# Side-chain replacements in a minibinder against a galactitol-specific EIIB protein

The target is the PTS system galactitol-specific EIIB component from Bacillota.

Target sequence: MKTIIVACGSGIATSTILNAKLEELLKRHGIDHRLIQCSLNELDSYLSEADLIVSSMQIMRELPVPKLLGIAYLTGIGEEELNRKIIESLLK

Starting minibinder: SPEARRQAAAANEAVIFGIQRALKDAGGKIKPADVLRFTREELEARGASPETKRIVNRLLRKVNDDAGMKRLIRMLKKAEDDEHFLRLLDNN

Modelled complex:
Amino acid sequence: MKTIIVACGSGIATSTILNAKLEELLKRHGIDHRLIQCSLNELDSYLSEADLIVSSMQIMRELPVPKLLGIAYLTGIGEEELNRKIIESLLK
Amino acid sequence: SPEARRQAAAANEAVIFGIQRALKDAGGKIKPADVLRFTREELEARGASPETKRIVNRLLRKVNDDAGMKRLIRMLKKAEDDEHFLRLLDNN
């Protein structure tokens, strides 16, 4: 089972878009998963459980969990490359 | 402050959902004019203050071609939180 944190700015509104895209991708690849939606302020509370972070905002600090910026899902530009990065990160 | 955070979130969400609506309307091809129109509608729906509307609308007037769209996407990718995003808009 893979745990992905879906992190957004001050609200969770944009994480709904990220969540839907991730759910479709992971289901299509047969990856057993759990998605945790949180704000950037709550991120540290979930790091020990997570295999990957996908965020709507840039995270500048170093983290013990891989992080990817999910803007491609929000703009519709570069989604296939983001998909590949997500799958590659989860299957390492 | 809670109100400042609320206004910054409104700006970020309005831009994101403006882009999402433009994608849906154009069948996946983003037109800058559609981004402008839909973002303005989203600002109204989210109760954006006159100050917040001025900041977002000033930048959106520069989003009139492919280069302007790339600049907007770069700001979305650079933002570390909602208030930082609003500052990026205000300073550009």

All structures and outcomes here are computed rather than measured, so real binding may differ.

(1) Problem: Is complex formation predicted to be favoured or disfavoured by L23→T in the binder? Solution: Favoured. In helix 1, leucine rests against target G76. Threonine keeps that contact and adds a hydrogen bond to the backbone of target T75, which probably outweighs the bond that binder D82 loses to the backbone of target S10. This mutant becomes the reference, the best design so far, on which further replacements are made and judged.

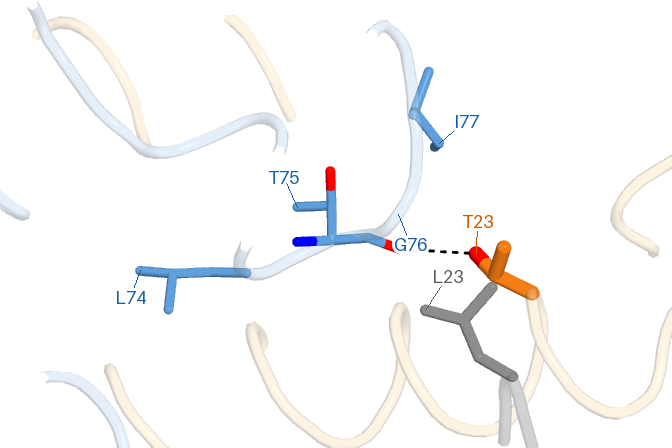
L23→T beside target L74, T75, G76 and I77, with the old side chain gray, the new one orange and target residues blue. Dashes in these pictures mark polar contacts in a single prediction; the text follows the consensus of the predictions, so the two can differ.

(2) Problem: Should I prioritize F17→M + K77→Q when choosing binders to make? Solution: No particular reason; predicted binding is about the same, so the reference stays. In helix 1, phenylalanine covers target A13 and I17, whereas methionine only grazes I17. Glutamine in helix 4 preserves lysine's contacts. Binder E13 gains contact with target G11 and hydrogen bonds to the backbone of I12 and A13, perhaps compensating for the missing ring.

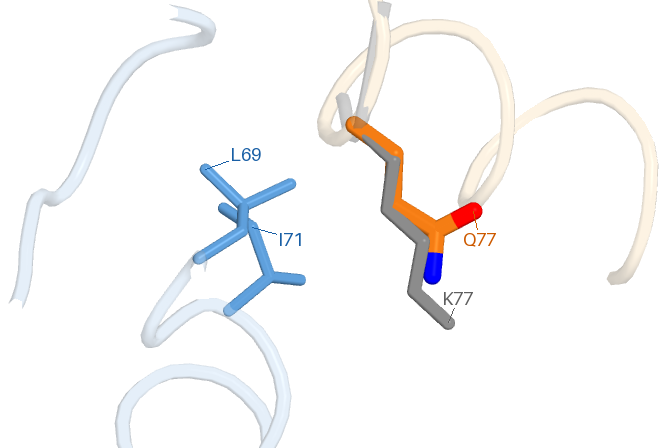
K77→Q beside target L69 and I71.

(3) Problem: Is predicted binding increased, decreased or unchanged by E80→L? Solution: Greatly decreased. The glutamate sits in a binder loop against target M60, and with leucine there the binder cannot be reliably placed. A hydrophobic residue looks a reasonable partner for methionine, so this contact does not explain the loss.

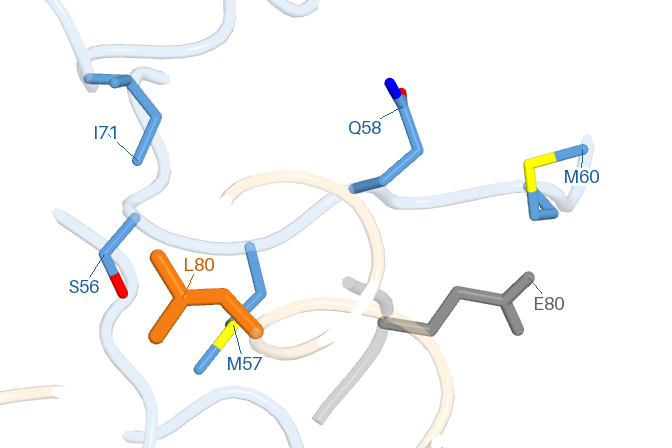
E80→L, overlaid on the reference pose, near target M57, Q58 and M60.

(4) Problem: Does Q20→I hurt binding? Solution: Yes, predicted binding falls sharply. From helix 1, glutamine hydrogen-bonds to the backbone of target L74. Isoleucine still touches L74, but its side chain cannot make that bond, a likely cause of the drop. Binder T23 also loses its contact with target G76.

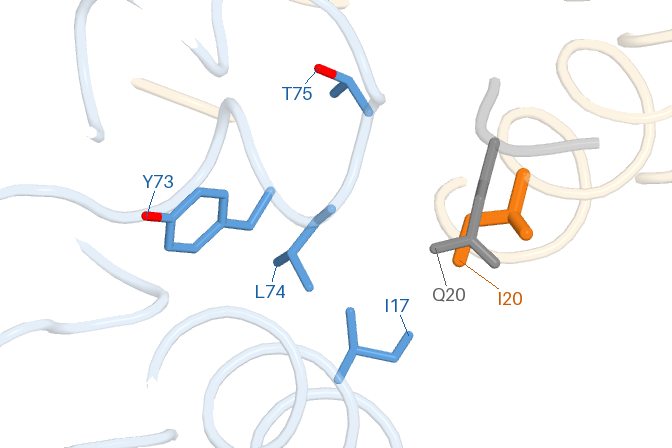
Q20→I beside target I17, Y73, L74 and T75.

(5) Problem: Does A79→M + D81→N favour or disfavour the modelled complex? Solution: It strongly disfavours it. In the reference loop, binder A79 makes a backbone-to-backbone hydrogen bond with target Q58, and binder D81 brushes target M57. The mutant has no dependable docked position. The loop may be distorted, but neither replacement can be singled out.

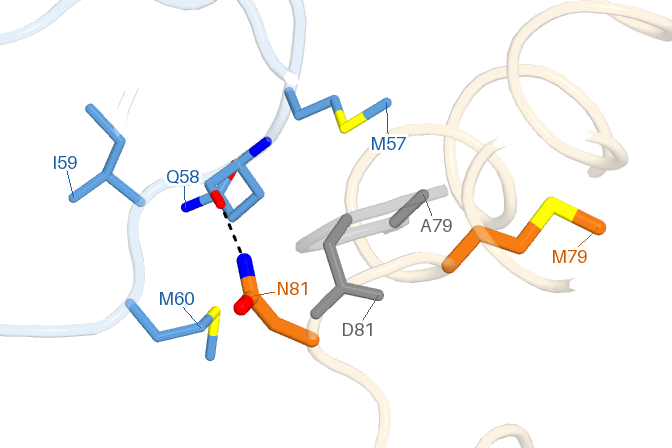
A79→M + D81→N near target M57, Q58, I59 and M60.

(6) Problem: Does K77→Q alone deserve priority? Solution: Not especially; expected binding is essentially unchanged, and the reference keeps lysine. Both residues lie against target L69 and I71 and hydrogen-bond through their backbone to target Q58. The positive charge therefore seems dispensable, since glutamine also offers a backbone and a stretch of methylene groups.

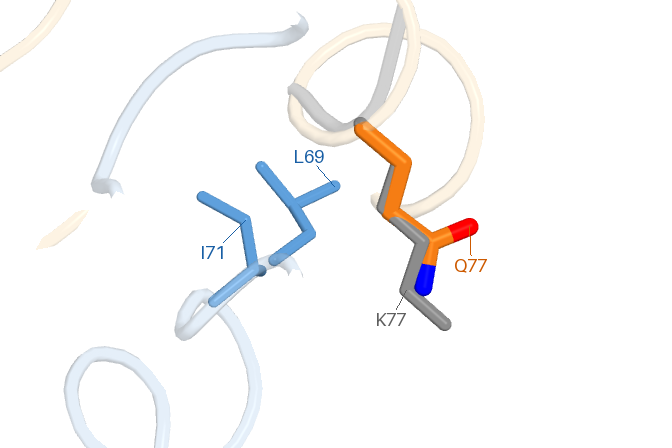
K77→Q next to target L69 and I71.

(7) Problem: Does F17→V + L76→S increase, decrease or preserve computed binding? Solution: It decreases it severely. In the reference, binder F17 meets target A13 and I17, while binder L76 in helix 4 meets target I71. No trustworthy complex emerges for the mutant. Both hydrophobic contacts may suffer from the smaller side chains, though their effects cannot be separated here.

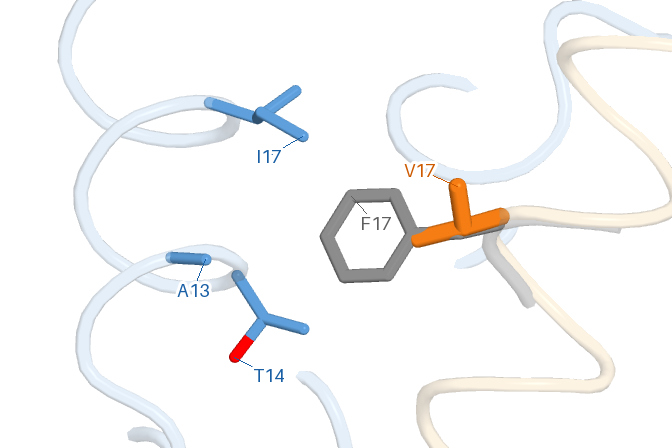
F17→V, overlaid on the reference pose, with target A13, T14 and I17.

(8) Problem: Is L76→A harmful to binding? Solution: Yes, the predicted harm is large. Alanine probably cannot reach target I71 as leucine does, and the binder's placement becomes uncertain. Shortening this side chain is damaging by itself, which could also account for mutant 7.

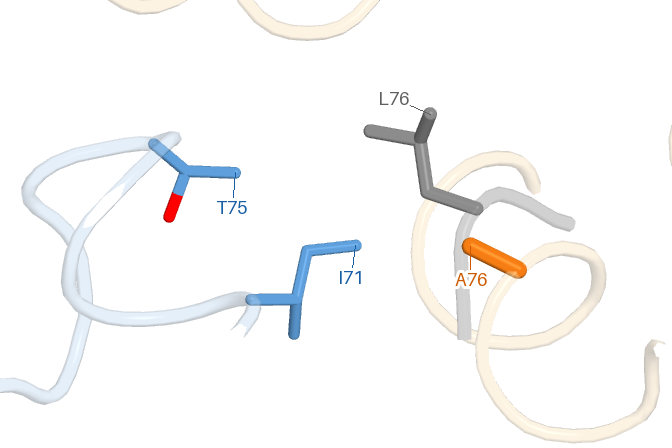
L76→A near target I71 and T75.

(9) Problem: Is complex formation expected to be favoured or disfavoured by E80→M? Solution: Heavily disfavoured. Replacing the glutamate beside target M60 again leaves no reliable binding arrangement. Flexible methionine fares as poorly as branched leucine, suggesting that this loop position needs polarity or charge.

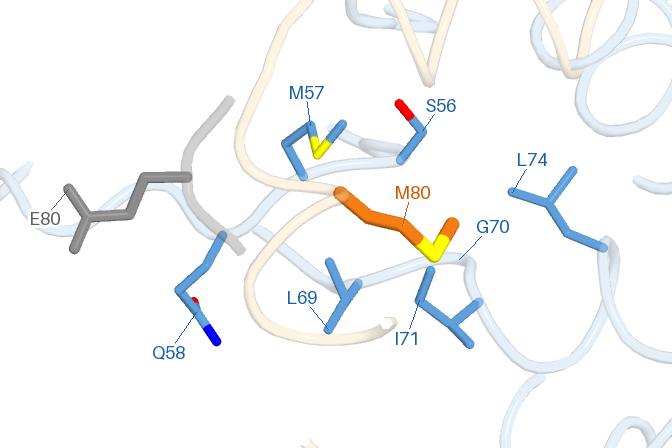
E80→M, overlaid on the reference pose, near target M57, Q58, L69 and I71.

(10) Problem: Should I prioritize F17→N? Solution: No, deprioritize it; predicted binding drops steeply. The ring's contacts with target A13 and I17 disappear, and asparagine finds no lasting partner. A short polar side chain seems ill suited to this hydrophobic helix face, where methionine is tolerated in mutant 2.

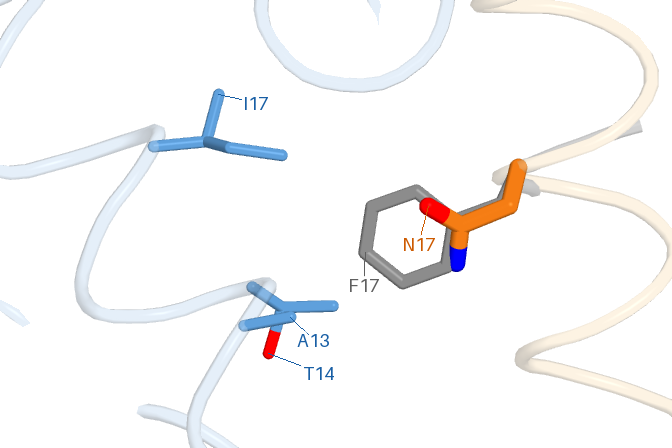
F17→N opposite target A13, T14 and I17.

(11) Problem: Is modelled binding higher, lower or unchanged with Q20→S? Solution: Lower. Serine only skims target L74 and T75, without glutamine's bond to the L74 backbone. Binder T23 also loses its hydrogen bond to target T75 and its contact with G76. Position 20 apparently needs reach as well as polarity.

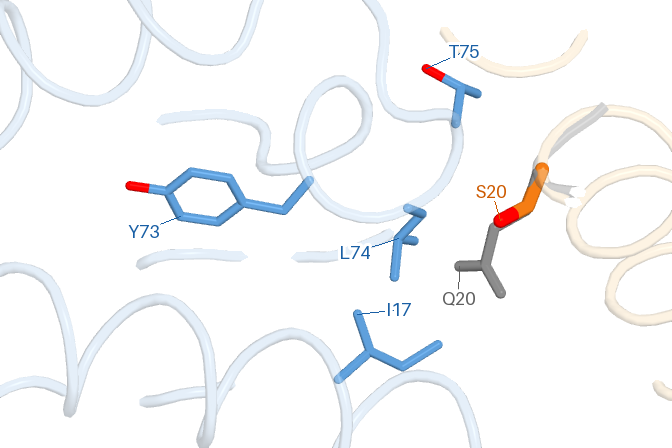
Q20→S beside target I17, Y73, L74 and T75.

(12) Problem: Does I16→W hurt binding? Solution: Yes, it is predicted to. In helix 1, isoleucine touches target L74, while tryptophan spreads over target I71, L74 and T75. Binder E13 also engages target G11, I12 and A13, but binder L76 loses target I71. The bulky ring may displace a contact worth more than those gained.

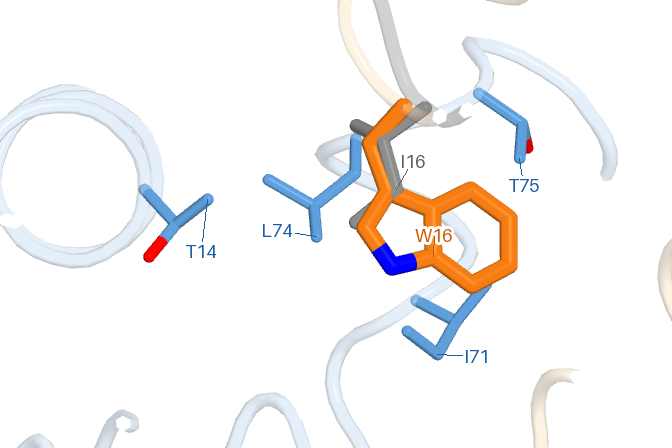
I16→W among target T14, I71, L74 and T75.

(13) Problem: Does Q20→R favour or disfavour the predicted complex? Solution: It favours it, and this mutant becomes the reference. Arginine keeps the hydrogen bond to the backbone of target L74, also bonds to that of Y73, and lies along target I17 and T75. Its length and hydrogen-bond donors seem to outweigh the like charge of nearby target K21.

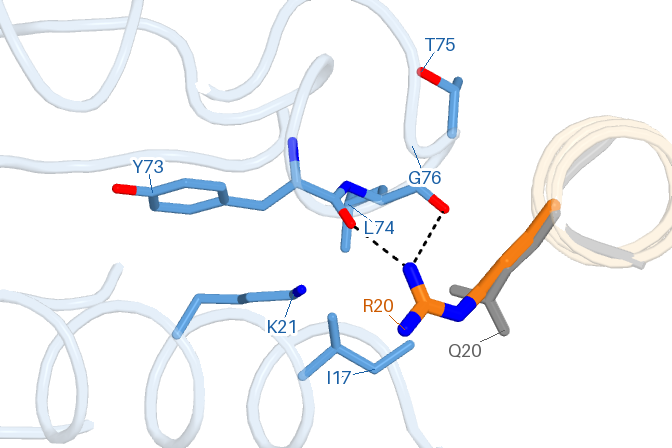
Q20→R among target I17, K21, Y73, L74 and T75.

(14) Problem: Is A9→E worth prioritizing? Solution: Not particularly; computed binding hardly moves, so alanine stays. This helix 1 position goes from a glancing contact with target S10 to a hydrogen bond. The gain may merely repay the cost of drawing glutamate away from water.

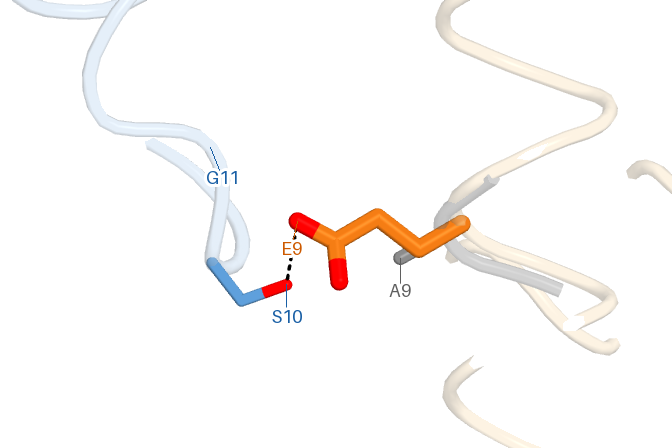
A9→E near target S10 and G11.

(15) Problem: Is expected binding increased, decreased or unchanged by D81→A + D82→Q? Solution: Decreased by a wide margin. Binder D81 lightly touches target M57, and binder D82 in helix 5 hydrogen-bonds to target S10. With both replaced, the docking is unreliable. Lost charge or altered loop shape could be responsible, through either replacement or both.

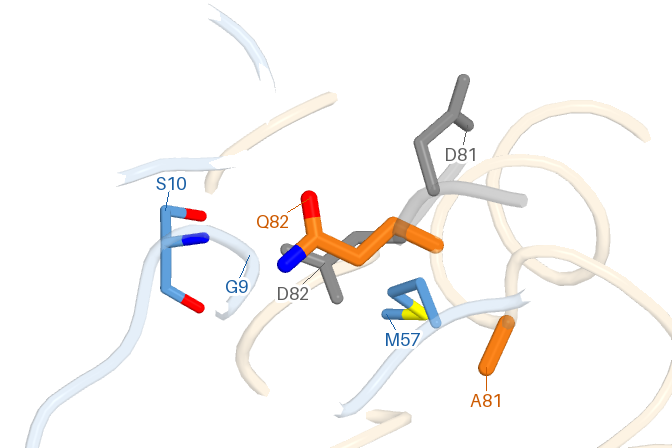
D81→A + D82→Q, overlaid on the reference pose, near target G9, S10 and M57.

(16) Problem: Does N12→R + I16→T impair binding? Solution: Yes, predicted binding is far weaker. In helix 1, asparagine scarcely reaches target M57, whereas arginine rests on it and hydrogen-bonds to the backbone of target S56. Threonine retains isoleucine's contact with target L74, and binder I73 gains one with target I77. These contacts do not explain the loss or show which replacement causes it.

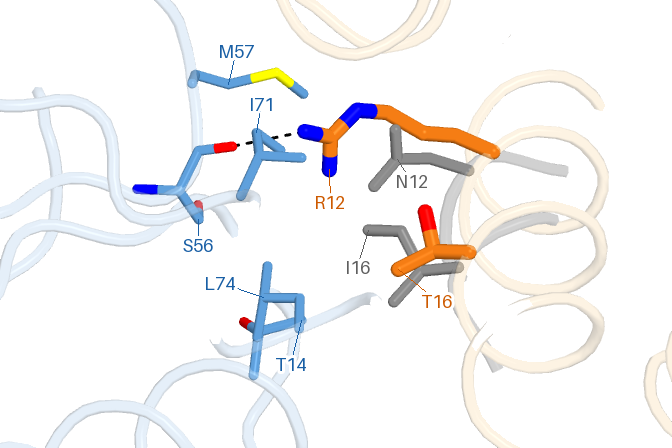
N12→R + I16→T near target S56, M57, I71 and L74.

(17) Problem: Is complex formation predicted to be favoured or disfavoured by L59→A + D82→P? Solution: Favoured, and both replacements join the reference. Position 59 in helix 3 has no persistent target contact before or after. Proline trades aspartate's hydrogen bond with target S10 for close packing. Binder E13 now touches target S10 and bonds to the G11 backbone, while binder R20 settles against target L74. Proline may steady the start of helix 5, but neither replacement is tested alone.

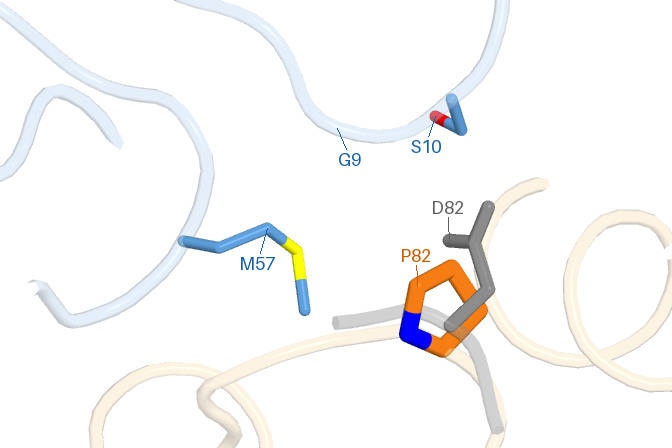
D82→P beside target G9, S10 and M57.

The best design overall is mutant 17, which carries Q20→R + L23→T + L59→A + D82→P and is predicted to bind far better than the start, with a confidently modelled interface.

Final sequence: SPEARRQAAAANEAVIFGIRRATKDAGGKIKPADVLRFTREELEARGASPETKRIVNRALRKVNDDAGMKRLIRMLKKAEDPEHFLRLLDNN

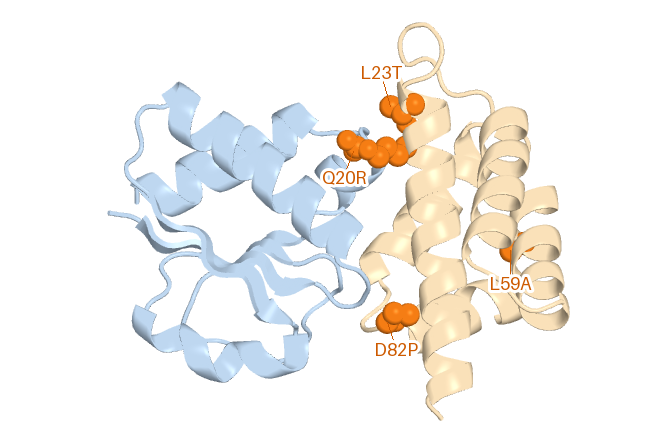
The whole final complex, with the target pale blue, the binder pale orange and side chains that differ from the start as orange spheres.

What does this target want from a binder? The predictions favour hydrogen bonds to its backbone from Y73 to T75, supplied by a long donor at binder position 20, with arginine the best tried, and by threonine at 23. They also favour hydrophobic side chains of suitable size: binder I16 against target L74, binder F17 against target A13, T14 and I17, and binder L76 against target I71.

Further along the binder, the backbones of K77 and A79 hold target Q58, and glutamine serves about as well as lysine at 77. Glutamate is preferred at 80, beside target M60. Binder E13 and P82 meet target S10, although proline is supported only together with L59→A.

The predictions argue against isoleucine or serine at binder position 20, asparagine at 17, tryptophan at 16, a small residue at 76 and hydrophobic residues at 80. The paired replacements tried at 12 and 16, 79 and 81, and 81 and 82 are also best avoided.